Shaping a minibinder for a Burkholderia DUF3990 protein

The surface this binder covers runs across helices, strands and loops, mixing exposed aromatic rings with acidic and basic side chains. It belongs to a DUF3990 domain-containing protein from Burkholderia, and the sequence shown may be just one domain.

Target: MIQLWHGGNRWEGHPEIRPSKQGRYECGPGIYLTTHYDTARKYAKGGKVVTRVTLADDIRWIHRQKAPVQSLRDYVSSTSRFPRRADILADIDRAVERRSVNDAVTELAVETLLNLAINRECLAGQQGVLFARWLVEQGVDAMLHRAYGQEQWVVVFNPDIIRRFEVVPASAVNGDWDFPEIKLQDSA

Starting minibinder, with 64 residues and three helices: DDDDFAFRLRLYRRLRKKAYDYLMGGDNSEESRREIEELAERIYGDRDYNYDDFMEKQRRIYFA

Predicted complex (target, then binder):
Amino acid sequence: MIQLWHGGNRWEGHPEIRPSKQGRYECGPGIYLTTHYDTARKYAKGGKVVTRVTLADDIRWIHRQKAPVQSLRDYVSSTSRFPRRADILADIDRAVERRSVNDAVTELAVETLLNLAINRECLAGQQGVLFARWLVEQGVDAMLHRAYGQEQWVVVFNPDIIRRFEVVPASAVNGDWDFPEIKLQDSA
Amino acid sequence: DDDDFAFRLRLYRRLRKKAYDYLMGGDNSEESRREIEELAERIYGDRDYNYDDFMEKQRRIYFA
């Protein structure tokens, strides 16, 4: 059972994915959780609280998910007002070409499209909300990200994996409140 | 103390973009590689997770 800190504003109910006000999610559109209480405390500025979050046991992590190349292309092609559409479609084609050296490519990692979209700043505002929804439709709940040093973040795309949360005054947490490293199995 | 949480995130974005260009864009020059290594060192430091670990993950994303 994974526990993490959230340092944004106090949650008044079950959290949701919201449009970014400043244009971008550097690690994808979602709810950002951290292993490190100090990061959560600093991020919680005016809120003065941190939130201890307990996640579901059966998390569908992005790193294991693949999708048909056409599904990735279809999302980019059909999503209204998707920015830099032609550039992203070309990026997808390039990813297929680089892989085709050895075998015919019919699928790509879903994380490939996430990275491409972040790199070209495609996920600002409502586009991030739509993309997180699409990730959930692809069977993805969350992403594990190695942050600075040994700190890890979990970006939650599917709020339904948040089983419970407890709001704690930021001043009440001291010392060794960092959560242990999350290790995901890489091989199937 | 306070820093530059937004700057740290932008630094990671730059690292990821450079890695993409190196692996997928055909820009595999020695200068590009050094730049990625410097960014990774700046982000991860002298820690268990480093340039090699980061690049292996990127290869999995694009080639596996």

All structures and binding outcomes here are computed, and none is measured. Each round makes a few swaps in the binder and compares the result with the current lead, the best design so far. Swaps carry forward only when their variant takes the lead.

1. Q: What does R10K/R60I do to the starting design? A: Predicted affinity falls steeply. The binder's Arg10 and Arg60 only graze the target's Glu26 and Asp186, respectively, yet the variant cannot be placed reliably on the target. Such light contacts do not explain so large a loss.

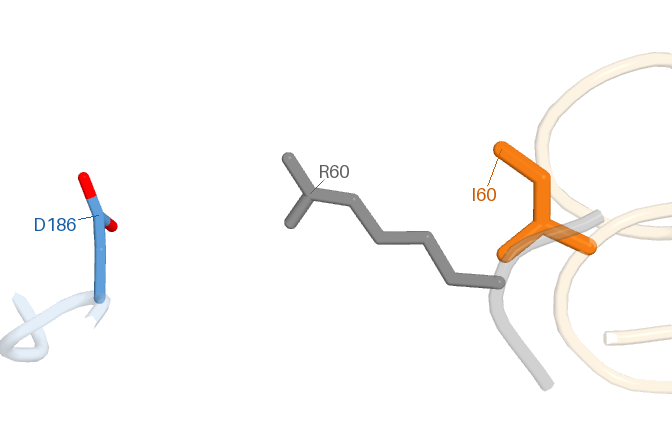
R60I beside target Asp186, with the old side chain in gray, the new one in orange and the target residue in blue. Only one of the repeated predictions is pictured each time, with dashes for its possible hydrogen bonds; the text follows the consensus of the predictions, so the two can differ.

2. Q: How does L23F/A64L fare? A: It is far inferior by the score. The binder's Leu23 and terminal Ala64 form backbone hydrogen bonds with target Arg98 and Lys66, respectively. Both swaps add bulk, but with no dependable model of the new complex, the cause stays open.

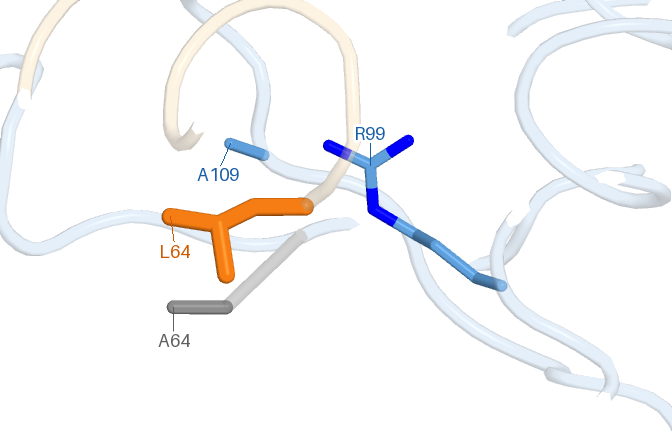
A64L with target Arg99 and Ala109.

3. Q: What comes of M24L/A64G? A: Predicted affinity holds about level, and the starting design stays. In the binder's first helix, leucine rests against target Arg94, Ala95 and Arg98 just as the similarly sized methionine does. At the tail, Gly64 gives up the bond to target Lys66 and merely brushes Arg99.

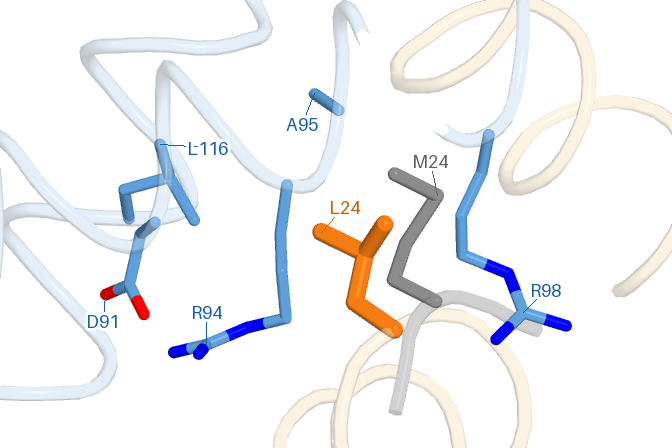
M24L among target Arg94, Ala95 and Arg98.

4. Q: And M24L/Y49I? A: This pair is inferior by the score. Binder Leu24 occupies the same patch as in the previous round, but loop residue Tyr49 lies against target Arg146, which isoleucine hardly reaches. A flat ring suits arginine's flat charged group, so its loss is the likelier cause.

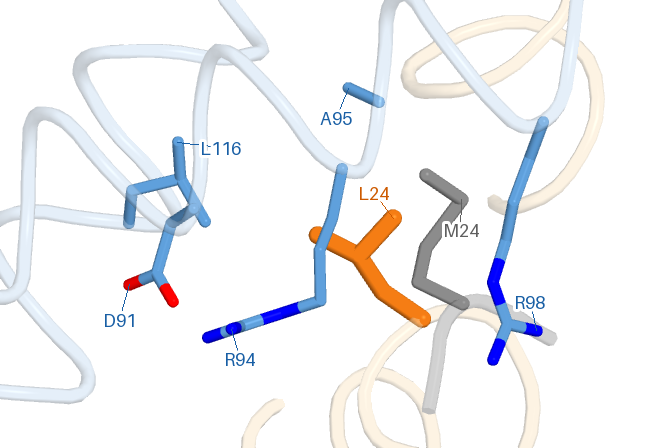
M24L near target Asp91, Arg94, Ala95, Arg98 and Leu116.

5. Q: Where does M24L/F63L land? A: Predicted affinity rises, making this the current lead. Binder Leu24 keeps methionine's partners, while Leu63, in the third helix, still leans on target Arg98 but drops a backbone hydrogen bond to Arg99. Binder Tyr20 also gains packing against target Asp91. These small shifts offer no clear reason for the gain.

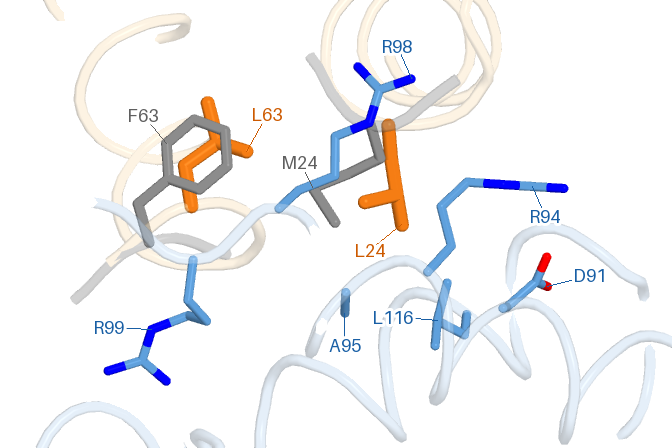
M24L and F63L around target Arg94, Ala95, Arg98 and Arg99.

6. Q: What happens with Y44Q/Y62Q? A: The variant is far inferior by the score and finds no convincing position. In the current lead, Tyr44 of the second helix meets target Arg146, while binder Tyr62 touches target Asn115 and hydrogen bonds to Asn119. Glutamine can hydrogen bond too, but probably cannot replace a ring's broad surface.

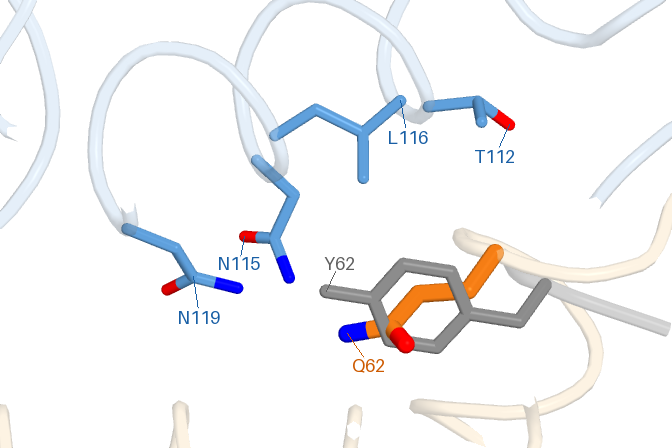
Y62Q, overlaid on the earlier design's pose, with target Thr112, Asn115 and Asn119.

7. Q: How about F5A/L9K/A64D? A: Predicted affinity falls sharply, leaving the binding mode uncertain. Binder Phe5 normally meets target Tyr43 and Trp153, binder Leu9 shares that tryptophan, and the Ala64 backbone bonds to target Arg99. Stripping hydrophobic cover from the aromatic patch may be costly, though the new charge at the tail could also matter.

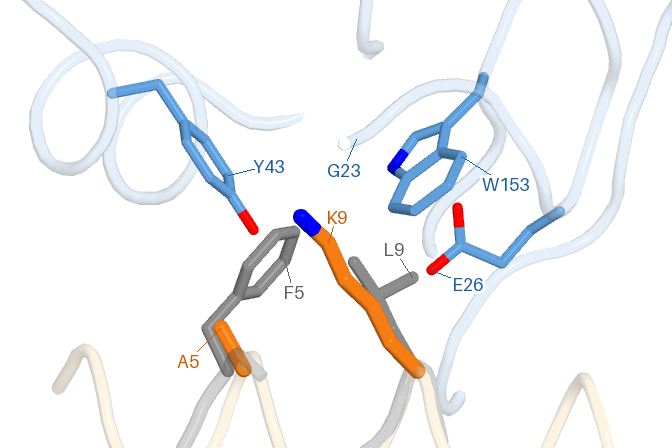
L9K and F5A beside target Glu26, Tyr43 and Trp153.

8. Q: What is the effect of R8L/K57R? A: The score is about even, so the current lead stands. Binder position 8 trades target Tyr148 for Trp153. Binder Arg57 preserves lysine's salt bridge with target Glu111 and adds a hydrogen bond to the Leu144 backbone. Losses elsewhere, including binder Tyr44 against target Arg146, may offset the gains.

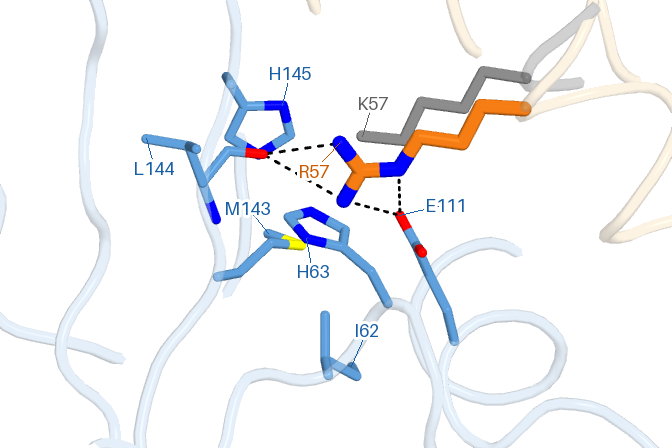
K57R with target His63, Glu111 and Leu144.

9. Q: How does R16F/Q58L compare? A: By the score it is far inferior, and no trustworthy complex emerges. Binder Arg16 forms a salt bridge with target Glu26 and hydrogen bonds to its backbone and to Asn119, whereas binder Gln58 only skims target Asn115. A rigid ring may fit poorly where the flexible arginine sits.

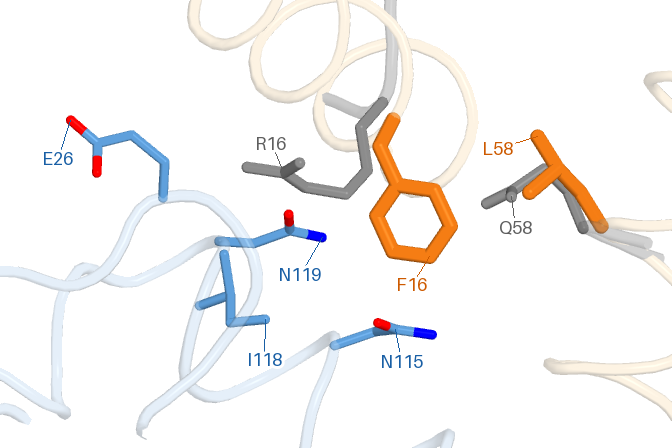
R16F and Q58L near target Glu26, Asn115, Ile118 and Asn119.

10. Q: What follows from D48E/I61Q? A: Predicted affinity falls a long way, and the binder's placement is unresolved. Its loop residue Asp48 scarcely meets target Gln150, but its Ile61 nestles among target Glu111, Thr112 and Asn115. Making that well-packed side chain polar is the more plausible culprit.

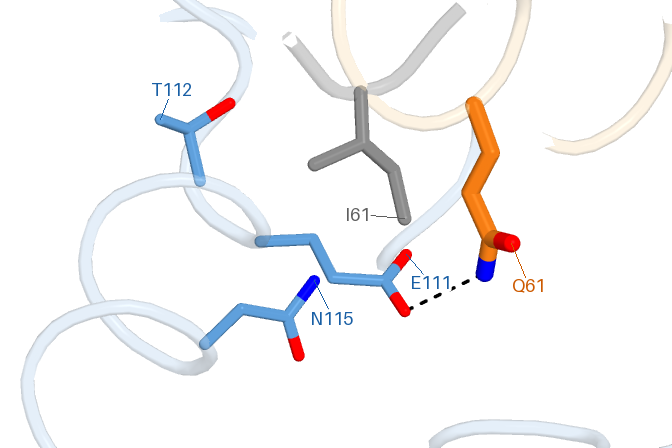
I61Q among target Glu111, Thr112 and Asn115.

11. Q: What about F5Y/L63R? A: It is far inferior by the score, with no reliable bound structure. One swap adds a hydroxyl where binder Phe5 meets target Tyr43 and Trp153. The other puts a positive charge where binder Leu63 meets target Arg98. Crowding, charge repulsion or both could be responsible.

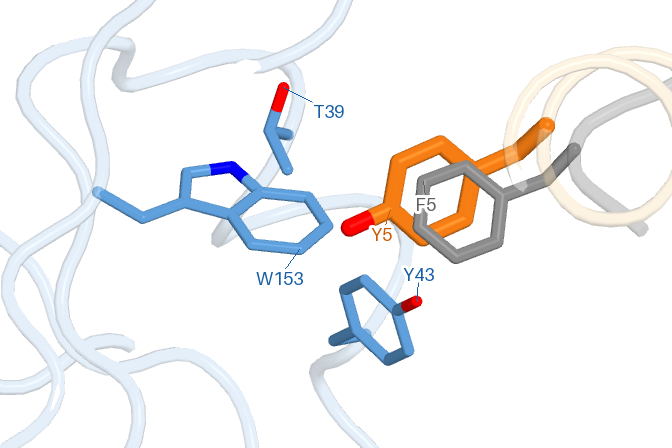
F5Y, overlaid on the earlier design's pose, with target Thr39, Tyr43 and Trp153.

12. Q: How does L24Y/R47K turn out? A: Predicted affinity falls heavily, and the variant has no clear seat on the target. Binder Leu24 sits against target Arg94, Ala95 and Arg98, and binder Arg47 against target Gln150. Tyrosine may be too large for a spot that accepts methionine and leucine, although the loop swap cannot be cleared.

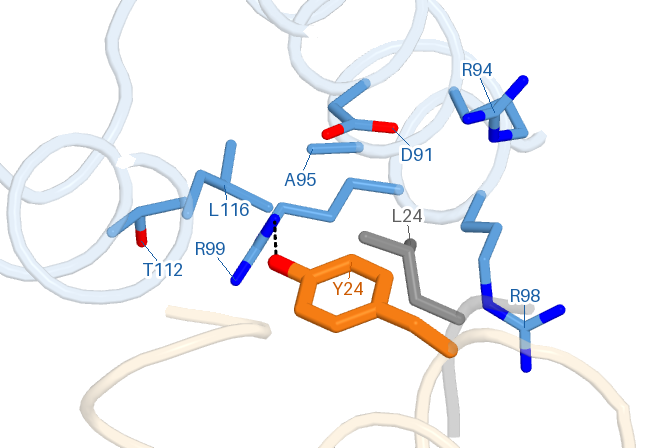
L24Y beside target Arg94, Ala95 and Arg98.

13. Q: What does F5P/Y20I/K57Y bring? A: It is far superior by the score and becomes the current lead. Binder Pro5 meets target Lys42 and Tyr43, leaving Trp153; proline is often tolerated near the start of a helix. Binder Ile20 abandons tyrosine's hydrogen bonds to target Asp91 and Arg94 and settles against Asn119. In the third helix, Tyr57 replaces the salt bridge to target Glu111 with a hydrogen bond and lies against both Glu111 and His63. Closer shape matching may outweigh the lost polar bonds, but no swap can be credited alone.

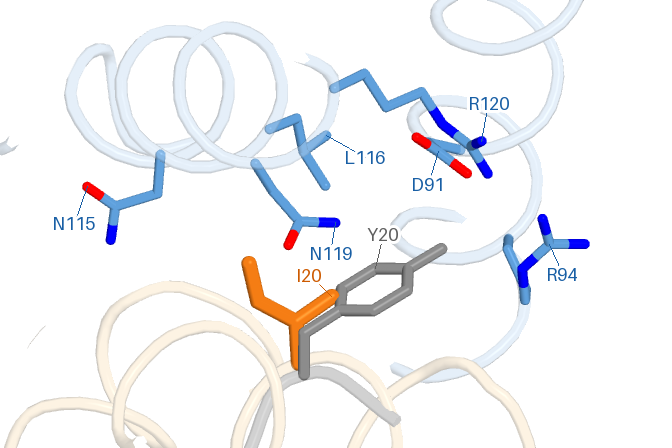
Y20I with target Asp91, Arg94, Leu116 and Asn119.

14. Q: Where does R42E/I43V/D48N leave things? A: Predicted affinity is essentially unchanged, and the swaps are dropped. Binder positions 42 and 43 loosen their hold on target Tyr148, while binder Asn48 makes faint new contact with target Gly149 and Gln150. The backbone hydrogen bond with Gly149 passes from binder position 43 to Tyr44, perhaps compensating.

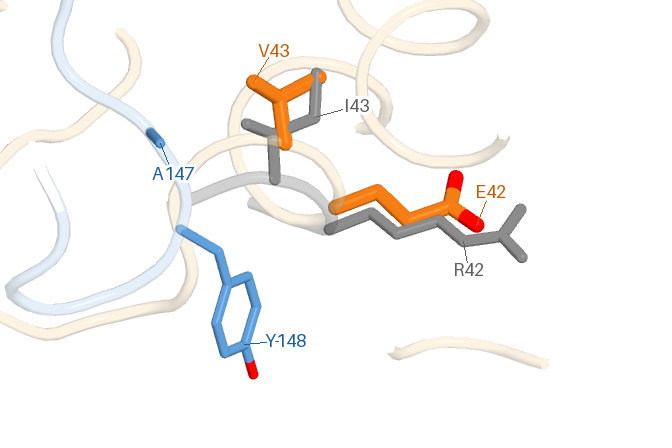
I43V and R42E next to target Ala147 and Tyr148.

15. Q: What happens with R8H/L23F? A: Predicted affinity rises, and both swaps join the current lead. Binder Arg8 rests on target Tyr148, whereas His8 also reaches Ala147 and Trp153, suggesting that a compact ring suits this aromatic patch. Binder position 23 only grazes target Arg98 either way. Histidine thus looks the likelier contributor, though it is not tested alone.

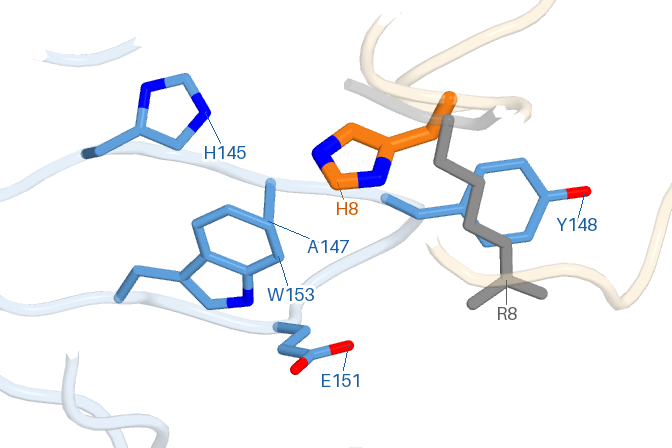
R8H among target Ala147, Tyr148 and Trp153.

16. Q: How does R13I/R16K/K17Q fare? A: This trio is far inferior by the score. Binder Arg13 and Arg16 each form a salt bridge with target Glu26. Ile13 still touches that glutamate but has no charge, and Lys16 turns toward target Asn115. Binder position 17 stays marginal. Leaving Glu26 without these charged partners probably hurts.

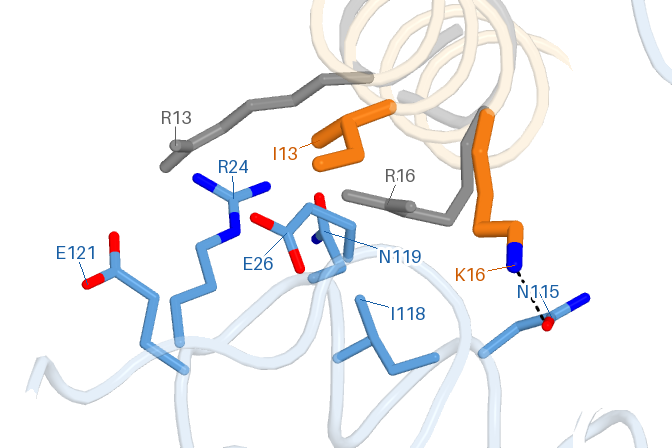
R16K and R13I near target Glu26, Asn115 and Ile118.

17. Q: What comes of H8R/Y12L? A: Predicted affinity falls sharply. Binder Arg8 gains a salt bridge with target Glu151 but loses histidine's contact with Ala147 and Trp153. Binder Leu12 keeps tyrosine's partner, target His145, and adds Trp153. Rings appear to suit this region, although either swap could drive the loss.

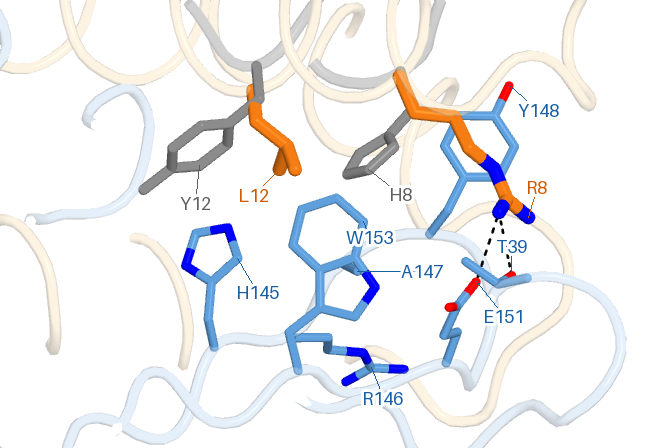
H8R and Y12L with target His145, Tyr148, Glu151 and Trp153.

18. Q: What is the effect of R16L/L63Y? A: The score is roughly tied, so the current lead stays. Binder Leu16 loses arginine's bonds to target Glu26 but lies against Asn115 and Ile118. Binder Tyr63 only brushes target Arg98 and Arg99, where leucine sits firmly on Arg98. Binder Arg13 remains to pair with the glutamate, which may explain the contrast with round 16.

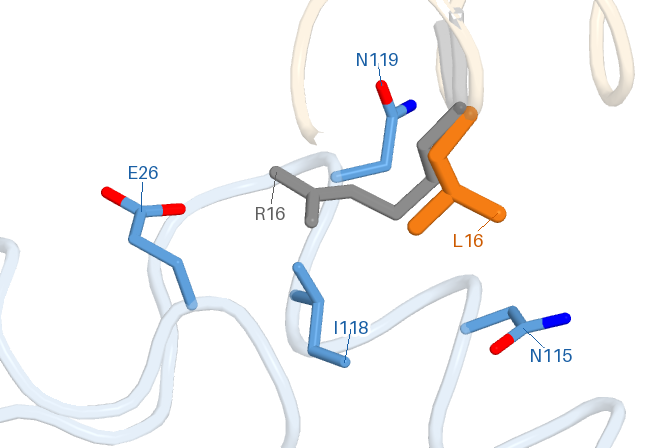
R16L beside target Glu26, Asn115 and Ile118.

The best design comes from round 15 and carries F5P/R8H/Y20I/L23F/M24L/K57Y/F63L. It is far superior to the start by the score, and its interface is predicted with confidence.

Final design: DDDDPAFHLRLYRRLRKKAIDYFLGGDNSEESRREIEELAERIYGDRDYNYDDFMEYQRRIYLA

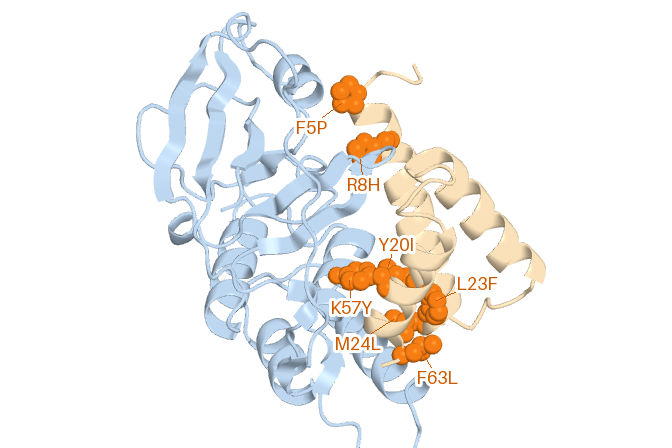
The whole final complex, with the target in pale blue, the binder in pale orange and side chains that differ from the start as orange spheres.

What does this target want from a binder? Because the swaps come in groups, preferences at single positions are inferences. Along the binder's first helix, the predictions favor Pro5, His8, Leu9 and Tyr12, rings and hydrophobic side chains that cover target Tyr43, His145, Tyr148 and Trp153. They also favor a positive partner for target Glu26: with binder Arg13 present, position 16 can be arginine or leucine. Medium aliphatic side chains at binder positions 20 and 24 suit the target helices around Leu116 and Ala95.

Elsewhere, the predictions favor keeping binder Tyr44 and Tyr49 against target Arg146. In the third helix, Tyr57, Ile61 and Tyr62 combine packing with hydrogen bonds around target Glu111 and Thr112, while an uncharged binder residue at 63 faces target Arg98.

The changes to avoid, by these predictions, are polar replacements for binder Leu9 and Ile61, removal of the tyrosines at 12, 44, 49 and 62, large rings at 16 or 24, arginine at 63, and loss of Arg13 and Arg16 together.